Changing an antibody Fv against a DUF1036 domain-containing protein

The binder, an antibody Fv, covers a surface of loops and strands on a DUF1036 domain-containing protein. At its centre, one stretch of the target offers hydrophobic side chains, histidines and exposed backbone, interspersed with charged residues.

Target: MKLGLITALAALVLGASLYPSPAAAAFTVCNSTTYGVVNVAYAVTWRDSNNQPYGESQGWWAIDPDTCKIILKNDISAYTVYIYAFANSDPTNRWWGGTNNYCLDPHLKFLYHGDAMDAPCNAGKSFGMRYIDTGSQSTYTYYLYN

Starting binder: VH: EVKLHQSGAELVNPGASVKISCKAPGYDVTRFYVEWVKQRPGHGLEWIGEILSYYGIINYNEKFKDKATFTADTSSNTAYMQLSSLTSDDSAVYYCAKNSFDYWGQGTTVTVSS VL: DIELTQSPSSMYASLGERVTITCKASQDIQNWLNWFQQKPGKSPKTLIYHAAMLDDGVPSRFSGSGSGQDYSLIISSLEFEDMGIYYCLQSDDTSYTFGGGTKLELK

In silico complex, binder last:
């Protein structure tokens, strides 16, 4: 919408920018599945002012049934967002992904910068990830379901 | 198969320092986590820490933060662990590993003389 | 620090026998437990990650189970090449911790 006018400057809006308010600029994943705890990783790509591509991947967040977690605490409006998730109860058969390959670490918690986009992966292993259409919003909530 | 190559065995005096190298031919060693692990007979494996040099990320196991120092050299494409102020407790086999233990080096035996 | 207690510390088993090795964590590690095999004179090799996920190229006789604080590595039918030392590792905390190891010997 147009927060530009509400102009975060002097008005009440400034309070939001000074306080940790992840809901205002975050990517959130909710576990609405019946499979128990779900582990989630993200990958994001963006371009800098010179149109050069960058990427990042990070995991893993364990999300309890019927709860949500913020997995990226940034304004995501400039990001292309991808996820991969799997259920603790049945990792082989209960996973959420897609056809967009990025590098994740299946063994340990991780944070990969630039090398998230390597093909073949220099760090981690290649996973087919699910594209999330955030509509270029600065904040977004994605729901995992059966 | 990824092969990590470590420097050879070291026999050193107490109080000295030693520097172990780790290479991954065909890969940029600064762009993945290099893990360092200690193995003593009867004590199993101990995680020393990790470095992701390209992004300036270094994490030490608190137990080893005053013992070990990690570096990497972009021009030689080599990661290093330096162990300082050596004692007999530092006599061990030391491993490097890639991608949080996906691939391991062959190990470097360090023996601290009495 | 998260402590891992492996049991047994060593054992003998016959070819074809079902072998179970356990690893108990001092707190819930949310299935972030890996199993490694170290054959004599060799570096460790990953067998299982995230409690139950078989790593690429690992024989199907290996499996992992457990949750919370209690985890197991299972070899359904022991083969000669399975001799060696087995380690668990927790990766729930960024300060990783290995178990003490289990030496598996034939006969």
């Amino acid at each position: 919408m147009k927060l530009g006018l509400i102009t975060a400057l002097a008005a009440l809006v400034l309070g939001a920018s000074l306080y940790p308010s992840p809901a205002a600029a975050a990517f959130t994943v909710c576990n609405s599945t019946t499979y128990g705890v779900v582990n989630v990783a993200y990958a994001v790509t963006w371009r800098d002012s010179n149109n050069q591509p960058y990427g990042e991947s990070q995991g893993w967040w364990a999300i309890d049934p019927d709860t949500c977690k913020i997995i990226l605490k940034n304004d995501i409006s400039a990001y292309t967002v991808y996820i991969y998730a799997f259920a603790n109860s049945d990792p082989t058969n209960r996973w959420w992904g897609g056809t967009n390959n990025y590098c994740l670490d299946p063994h340990l918690k991780f944070l990969y910068h630039g090398d998230a986009m390597d093909a073949p992966c220099n760090a981690g292993k290649s996973f087919g990830m699910r594209y999330i259409d955030t509509g270029s919003q600065s904040t977004y909530t994605y729901y995992l379901y059966n | 198969e990824v092969k990590l190559h470590q420097s050879g065995a070291e026999l050193v005096n107490p109080g000295a320092s030693v520097k172990i190298s780790c290479k991954a031919p065909g890969y940029d060693v600064t762009r993945f986590y290099v893990e360092w692990v200690k193995q003593r007979p009867g004590h199993g494996l101990e995680w020393i820490g990790e470095i992701l040099s390209y992004y300036g990320i270094i994490n030490y196991n608190e137990k080893f933060k005053d013992k070990a120092t990690f570096t990497a050299d972009t021009s030689s494409n080599t990661a290093y662990m330096q162990l300082s102020s050596l004692t007999s407790d530092d006599s061990a086999v030391y491993y490097c590993a890639k991608n949080s233990f996906d691939y391991w080096g062959q190990g470097t035996t360090v023996t601290v003389s009495s | 620090d998260i402590e891992l207690t492996q049991s047994p510390s060593s054992m003998y088993a016959s070819l074809g026998e079902r072998v179970t090795i356990t690893c108990k964590a001092s707190q819930d590690i949310q299935n972030w437990l890996n199993w490694f095999q170290q054959k004599p004179g060799k570096s460790p090799k990953t067998l299982i990650y995230h409690a139950a996920m078989l790593d690429d190229g690992v024989p199907s006789r290996f499996s992992g189970s457990g949750s919370g604080q209690d985890y197991s590595l299972i070899i359904s039918s022991l083969e000669f090449e399975d001799m060696g030392i087995y380690y668990c590792l927790q990766s729930d905390d960024t300060s990783y911790t290995f178990g003490g190891g289990t030496k598996l010997e034939l006969k």

Every structure and every gain or loss in binding described here is computed, and none has been checked by experiment. Numbering runs sequentially along each chain, without an antibody scheme. Binder residues are marked heavy-chain or light-chain, and unmarked residues are the target's. Each candidate is compared with its parent, the best design so far.

1. Do heavy-chain Y55G and light-chain H50Q improve or worsen binding? They are predicted to worsen it, so the parent stays. The tyrosine lies against H113 and hydrogen-bonds to the G114 backbone, while the histidine touches F86 and bonds to N39 and N88. Losing either ring may be costly, but the candidate cannot be placed reliably, so its contacts are unknown.

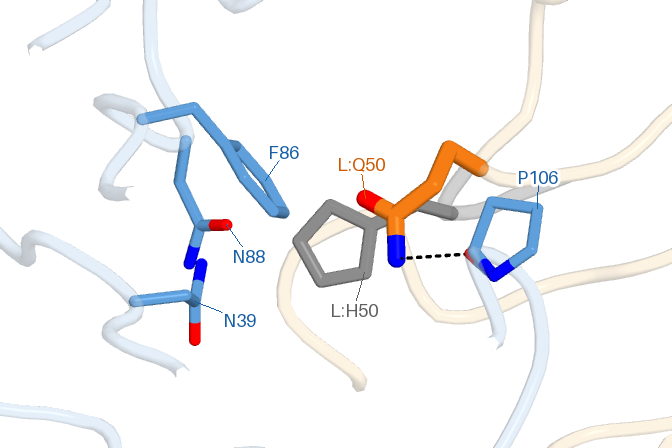
Light-chain H50Q is shown with the old side chain gray, the new one orange, and target N39, F86, N88 and P106 blue. Dashes in these pictures mark polar contacts in a single prediction; the discussion ignores those that don't recur across predictions.

2. Is light-chain Y49R a neutral change? No, it is predicted to be highly detrimental and is dropped. This framework tyrosine rests against P106 and H107. A flexible, charged arginine is probably a poor substitute for a flat ring there, though no dependable model of the new complex emerges.

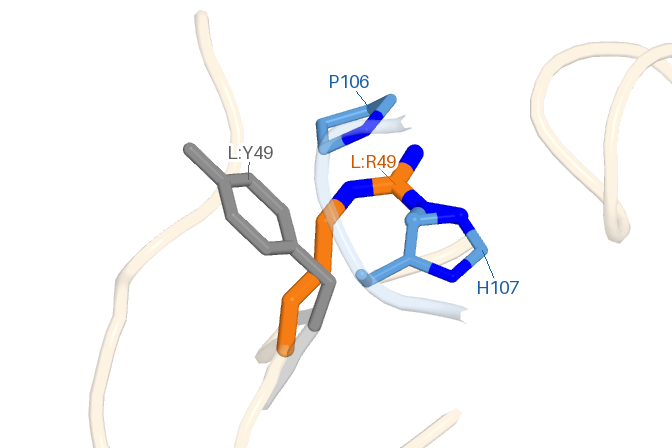
Light-chain Y49R is shown beside target P106 and H107.

3. With heavy-chain R31E and light-chain T94D, would the binder hold on more firmly? Yes, much more firmly in the prediction, and this becomes the parent. The arginine contacts D115 and bonds through its backbone to N122, whereas the glutamate only grazes H113 and G114. The threonine has no lasting contact, but the aspartate hydrogen-bonds to the M1 backbone. These modest contacts do not explain so large a gain, and neither change can be credited alone.

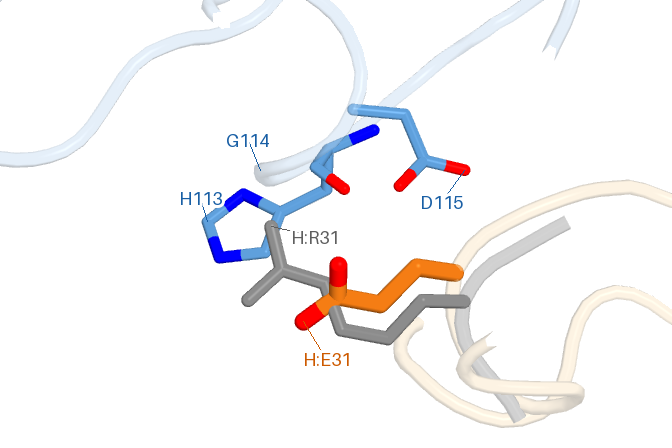
Heavy-chain R31E is shown near target H113, G114 and D115, with the old binder laid onto the new pose.

4. Should I worry about heavy-chain E31H with light-chain D92E? Yes, binding is predicted to worsen, and neither is kept. The histidine, like the glutamate before it, only brushes the target. Light-chain D92 makes a salt bridge and a backbone hydrogen bond with K109, and its longer replacement loses both. Keeping a charge may count for little if its geometry shifts.

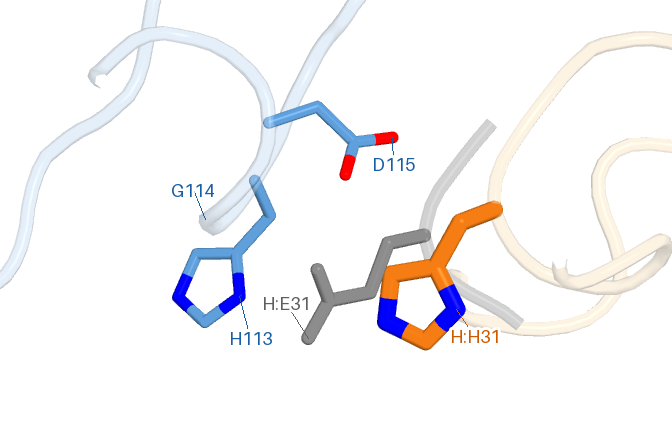
Heavy-chain E31H is shown beside target H113, G114 and D115.

5. Weaker or stronger: the binder with heavy-chain L52Y and heavy-chain S100G? Neither, by prediction, so the parent stays. The tyrosine keeps leucine's contact with L111 and adds hydrogen bonds to the L111 and H113 backbones. Glycine gives up serine's bond to D105 and most of its packing against H107 and L108. A gain and a loss may be cancelling.

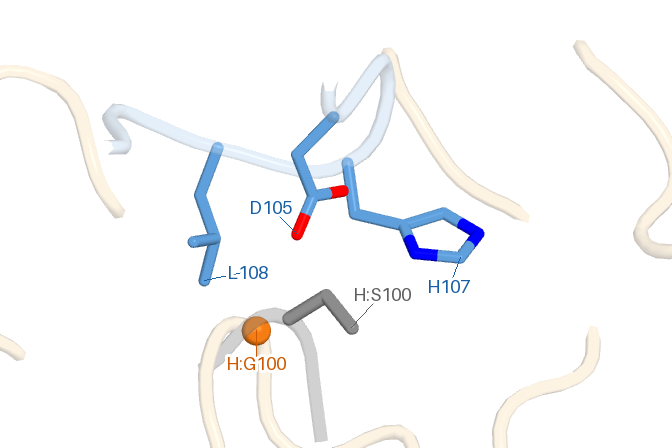
Heavy-chain S100G is shown with target D105, H107 and L108.

6. Do heavy-chain Y55W and light-chain S91N help or harm binding? They are predicted to harm it greatly and are discarded. The tyrosine bonds to E56 and lies against L111 and H113. Tryptophan retains only H113, which neighbouring heavy-chain Y54 stops contacting. The asparagine keeps serine's L108 contact and adds a bond to the K109 backbone. The bulkier ring looks the likelier cause, though it is not tested alone.

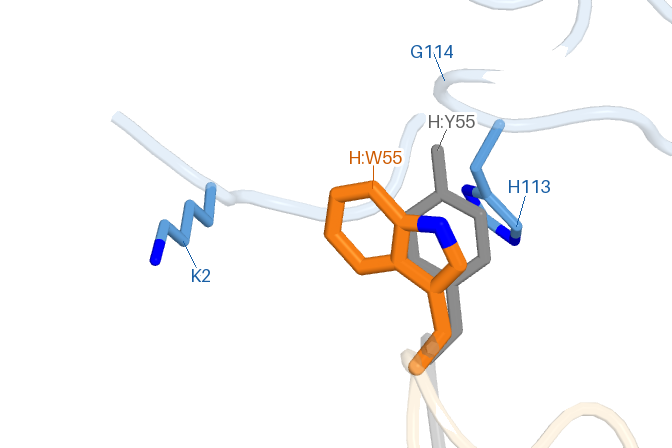
Heavy-chain Y55W is shown near target K2, H113 and G114, with the old binder laid onto the new pose.

7. Is pairing heavy-chain E31K with light-chain N31L neutral for binding? No, predicted binding falls sharply, and the parent stays. The lysine skims D115, N122 and A123 instead of H113 and G114, forming no salt bridge. The leucine touches N88, but its nonpolar side chain cannot replace asparagine's hydrogen bond to that residue's backbone. Either change could be responsible.

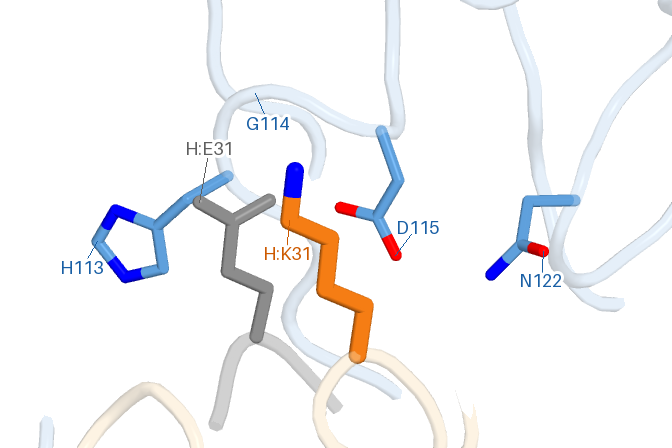
Heavy-chain E31K is shown with target H113, G114, D115 and N122.

8. Would heavy-chain N99Y give a firmer hold? No, the computed hold is less firm, so asparagine stays. It makes only glancing contact with D105, whereas tyrosine settles against Y112 and A123. The contacts do not explain the loss, though a large ring may fit poorly in this short loop.

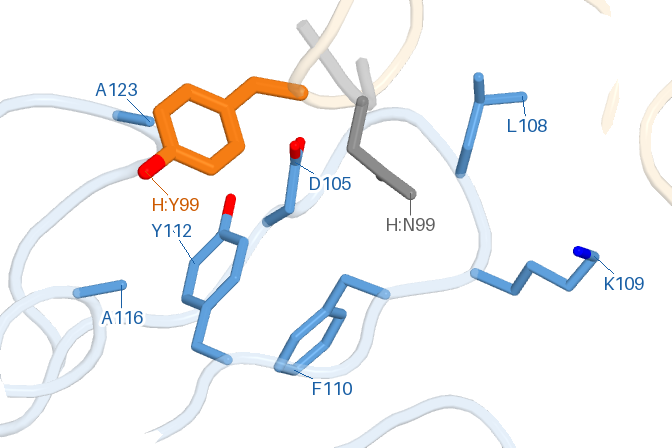
Heavy-chain N99Y is shown among target residues including D105, F110, Y112 and A123.

9. Are light-chain Q30N and light-chain D55E cause for concern? No, they are expected to enhance binding, and both are carried forward. The asparagine keeps glutamine's backbone-mediated bond to N88. The glutamate keeps aspartate's hydrogen bond to H107 and adds a salt bridge with K125. Its extra reach plausibly lets it serve both partners, although the pairing leaves the credit uncertain.

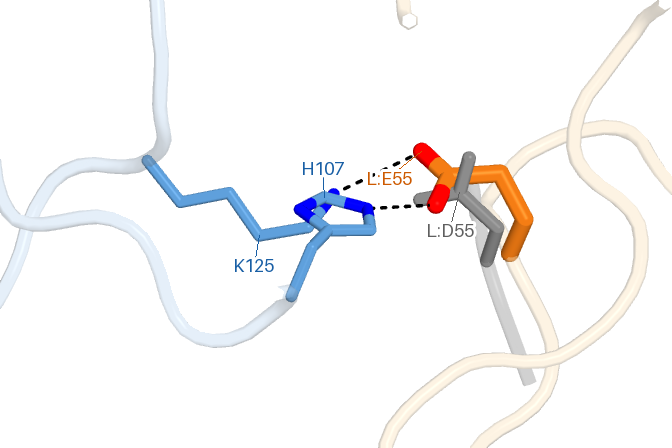
Light-chain D55E is shown with target H107 and K125.

10. Weaker or stronger: the binder with heavy-chain L52N? Stronger, by prediction, and it becomes the parent. Leucine leans on L111, whereas asparagine hydrogen-bonds to its backbone. Elsewhere, heavy-chain E31 gains contact with D115, heavy-chain Y33 meets F110, and heavy-chain N99 bonds to the K109 backbone. A compact polar group seems to suit this exposed strand and may let nearby loops settle closer.

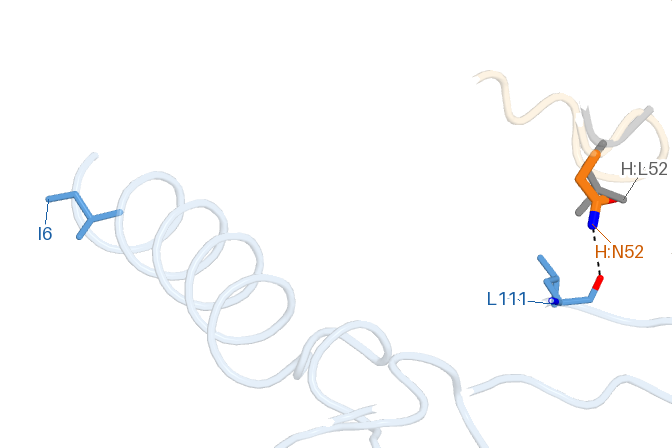
Heavy-chain L52N is shown with target I6 and L111.

11. Does light-chain D56G improve or worsen binding? Neither; it is computed to be roughly neutral and is not adopted. The aspartate's salt bridge with K125 disappears, and glycine makes no lasting contact. That bridge may be dispensable because light-chain E55 also pairs with K125.

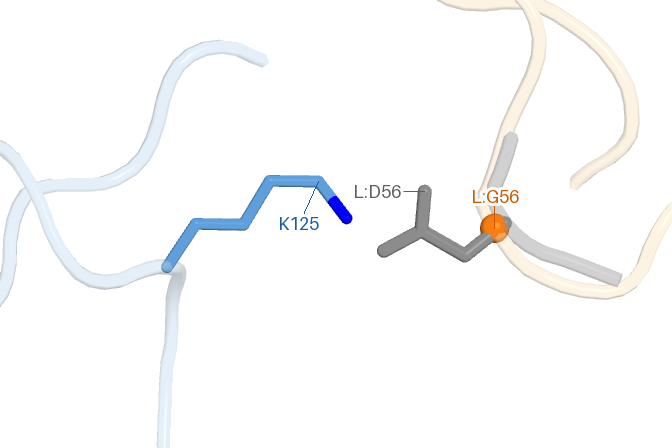
Light-chain D56G is shown near target K125.

12. Are heavy-chain E31N and light-chain E55Y neutral together? No, they are predicted to be very detrimental, and both are dropped. In this parent, heavy-chain E31 hydrogen-bonds to the backbones of H113, D115 and A116; asparagine bonds to the H113 and D115 side chains instead. The tyrosine touches H107 but loses glutamate's hydrogen bond there and its salt bridge with K125. Those lost polar links may matter, but neither change is isolated.

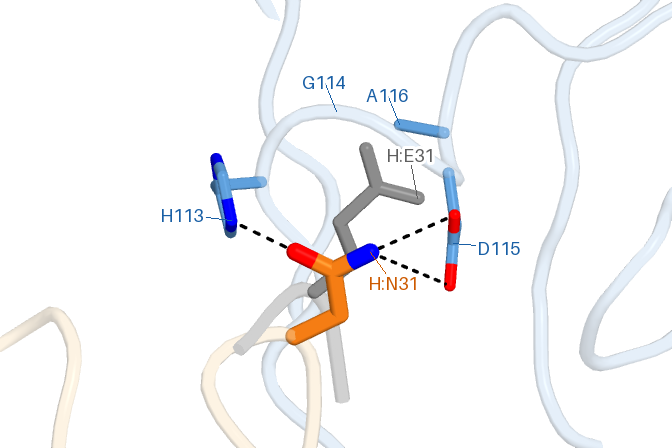
Heavy-chain E31N is shown with target H113, G114, D115 and A116.

13. Would heavy-chain Y33F with heavy-chain Y103H tighten the grip? No, the modelled grip is about as firm as before, so the parent stays. The phenylalanine meets L111 where tyrosine meets F110, and the histidine gives up only a faint contact with N122. Neither tyrosine's hydroxyl appears essential.

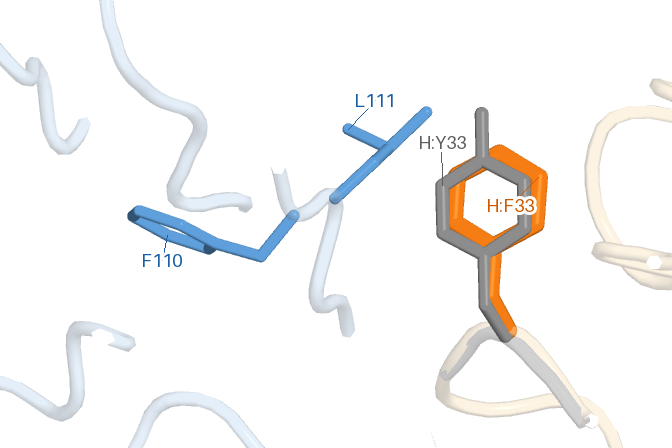
Heavy-chain Y33F is shown beside target F110 and L111.

14. Should I worry about heavy-chain E31S with light-chain Y96L? No, predicted binding stays about level, and the parent is retained. Serine keeps the backbone-to-backbone bond with H113. It loses glutamate's bonds to D115 and A116 but also removes a negative charge close to D115, perhaps an even trade. Leucine loses tyrosine's bond to the K109 backbone and scarcely reaches L108, with no evident net cost for the pair.

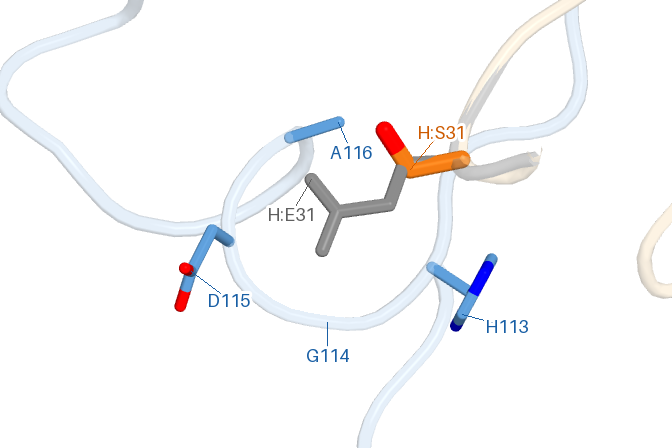
Heavy-chain E31S is shown with target H113, G114, D115 and A116.

15. Weaker or stronger: the binder with light-chain Y49S? Far weaker, by prediction, so tyrosine stays. Its ring spans P106, H107 and K125, while serine reaches only the first two. Heavy-chain N99 also loses its contacts with K109 and F110. Since arginine fares badly too, the site probably needs the broad aromatic surface, which length alone cannot supply.

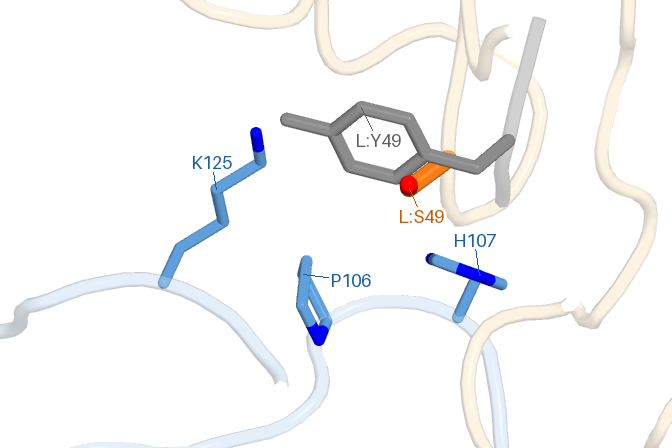
Light-chain Y49S is shown with target P106, H107 and K125.

The best design overall is candidate 10, carrying heavy-chain R31E and L52N with light-chain Q30N, D55E and T94D. It is predicted to bind far better than the start, and its interface is modelled with confidence.

Final binder: VH: EVKLHQSGAELVNPGASVKISCKAPGYDVTEFYVEWVKQRPGHGLEWIGEINSYYGIINYNEKFKDKATFTADTSSNTAYMQLSSLTSDDSAVYYCAKNSFDYWGQGTTVTVSS VL: DIELTQSPSSMYASLGERVTITCKASQDINNWLNWFQQKPGKSPKTLIYHAAMLEDGVPSRFSGSGSGQDYSLIISSLEFEDMGIYYCLQSDDDSYTFGGGTKLELK

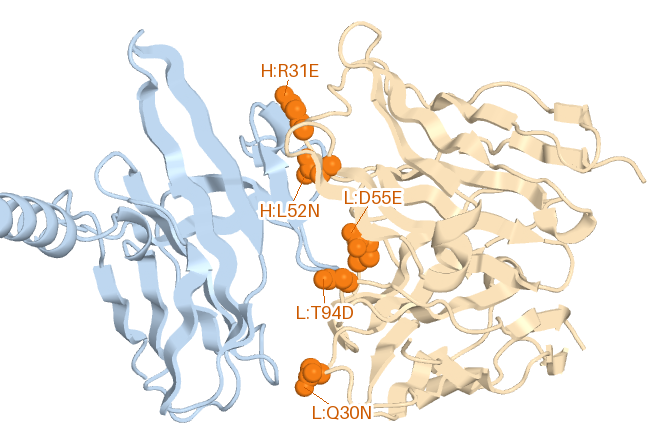
The final complex is shown with the target pale blue, the binder pale orange, and side chains that differ from the start as orange spheres.

The predictions favor aromatic cover over the target's P106 to L108 loop. Light-chain Y49 has the clearest support, while light-chain W32 and heavy-chain F101 add packing that no candidate tests. They also favor compact polar partners for exposed backbone: heavy-chain N52 for L111 and heavy-chain N99 for K109. Paired changes suggest, less certainly, keeping light-chain E55 for H107 and K125, aspartates at light-chain 92 and 94 near K109, hydrogen-bonding light-chain N31 and H50 near N88, and heavy-chain Y55 by E56 and H113.

Glutamate or serine appears acceptable at heavy-chain 31, whereas designs with arginine, lysine, histidine or asparagine there fare worse, always alongside a second difference. Light-chain 56 and 96 and heavy-chain 33 and 103 seem more forgiving. The predictions argue against replacing the ring at light-chain 49, putting a large ring at heavy-chain 99, or trading well-placed polar bonds for hydrophobic bulk.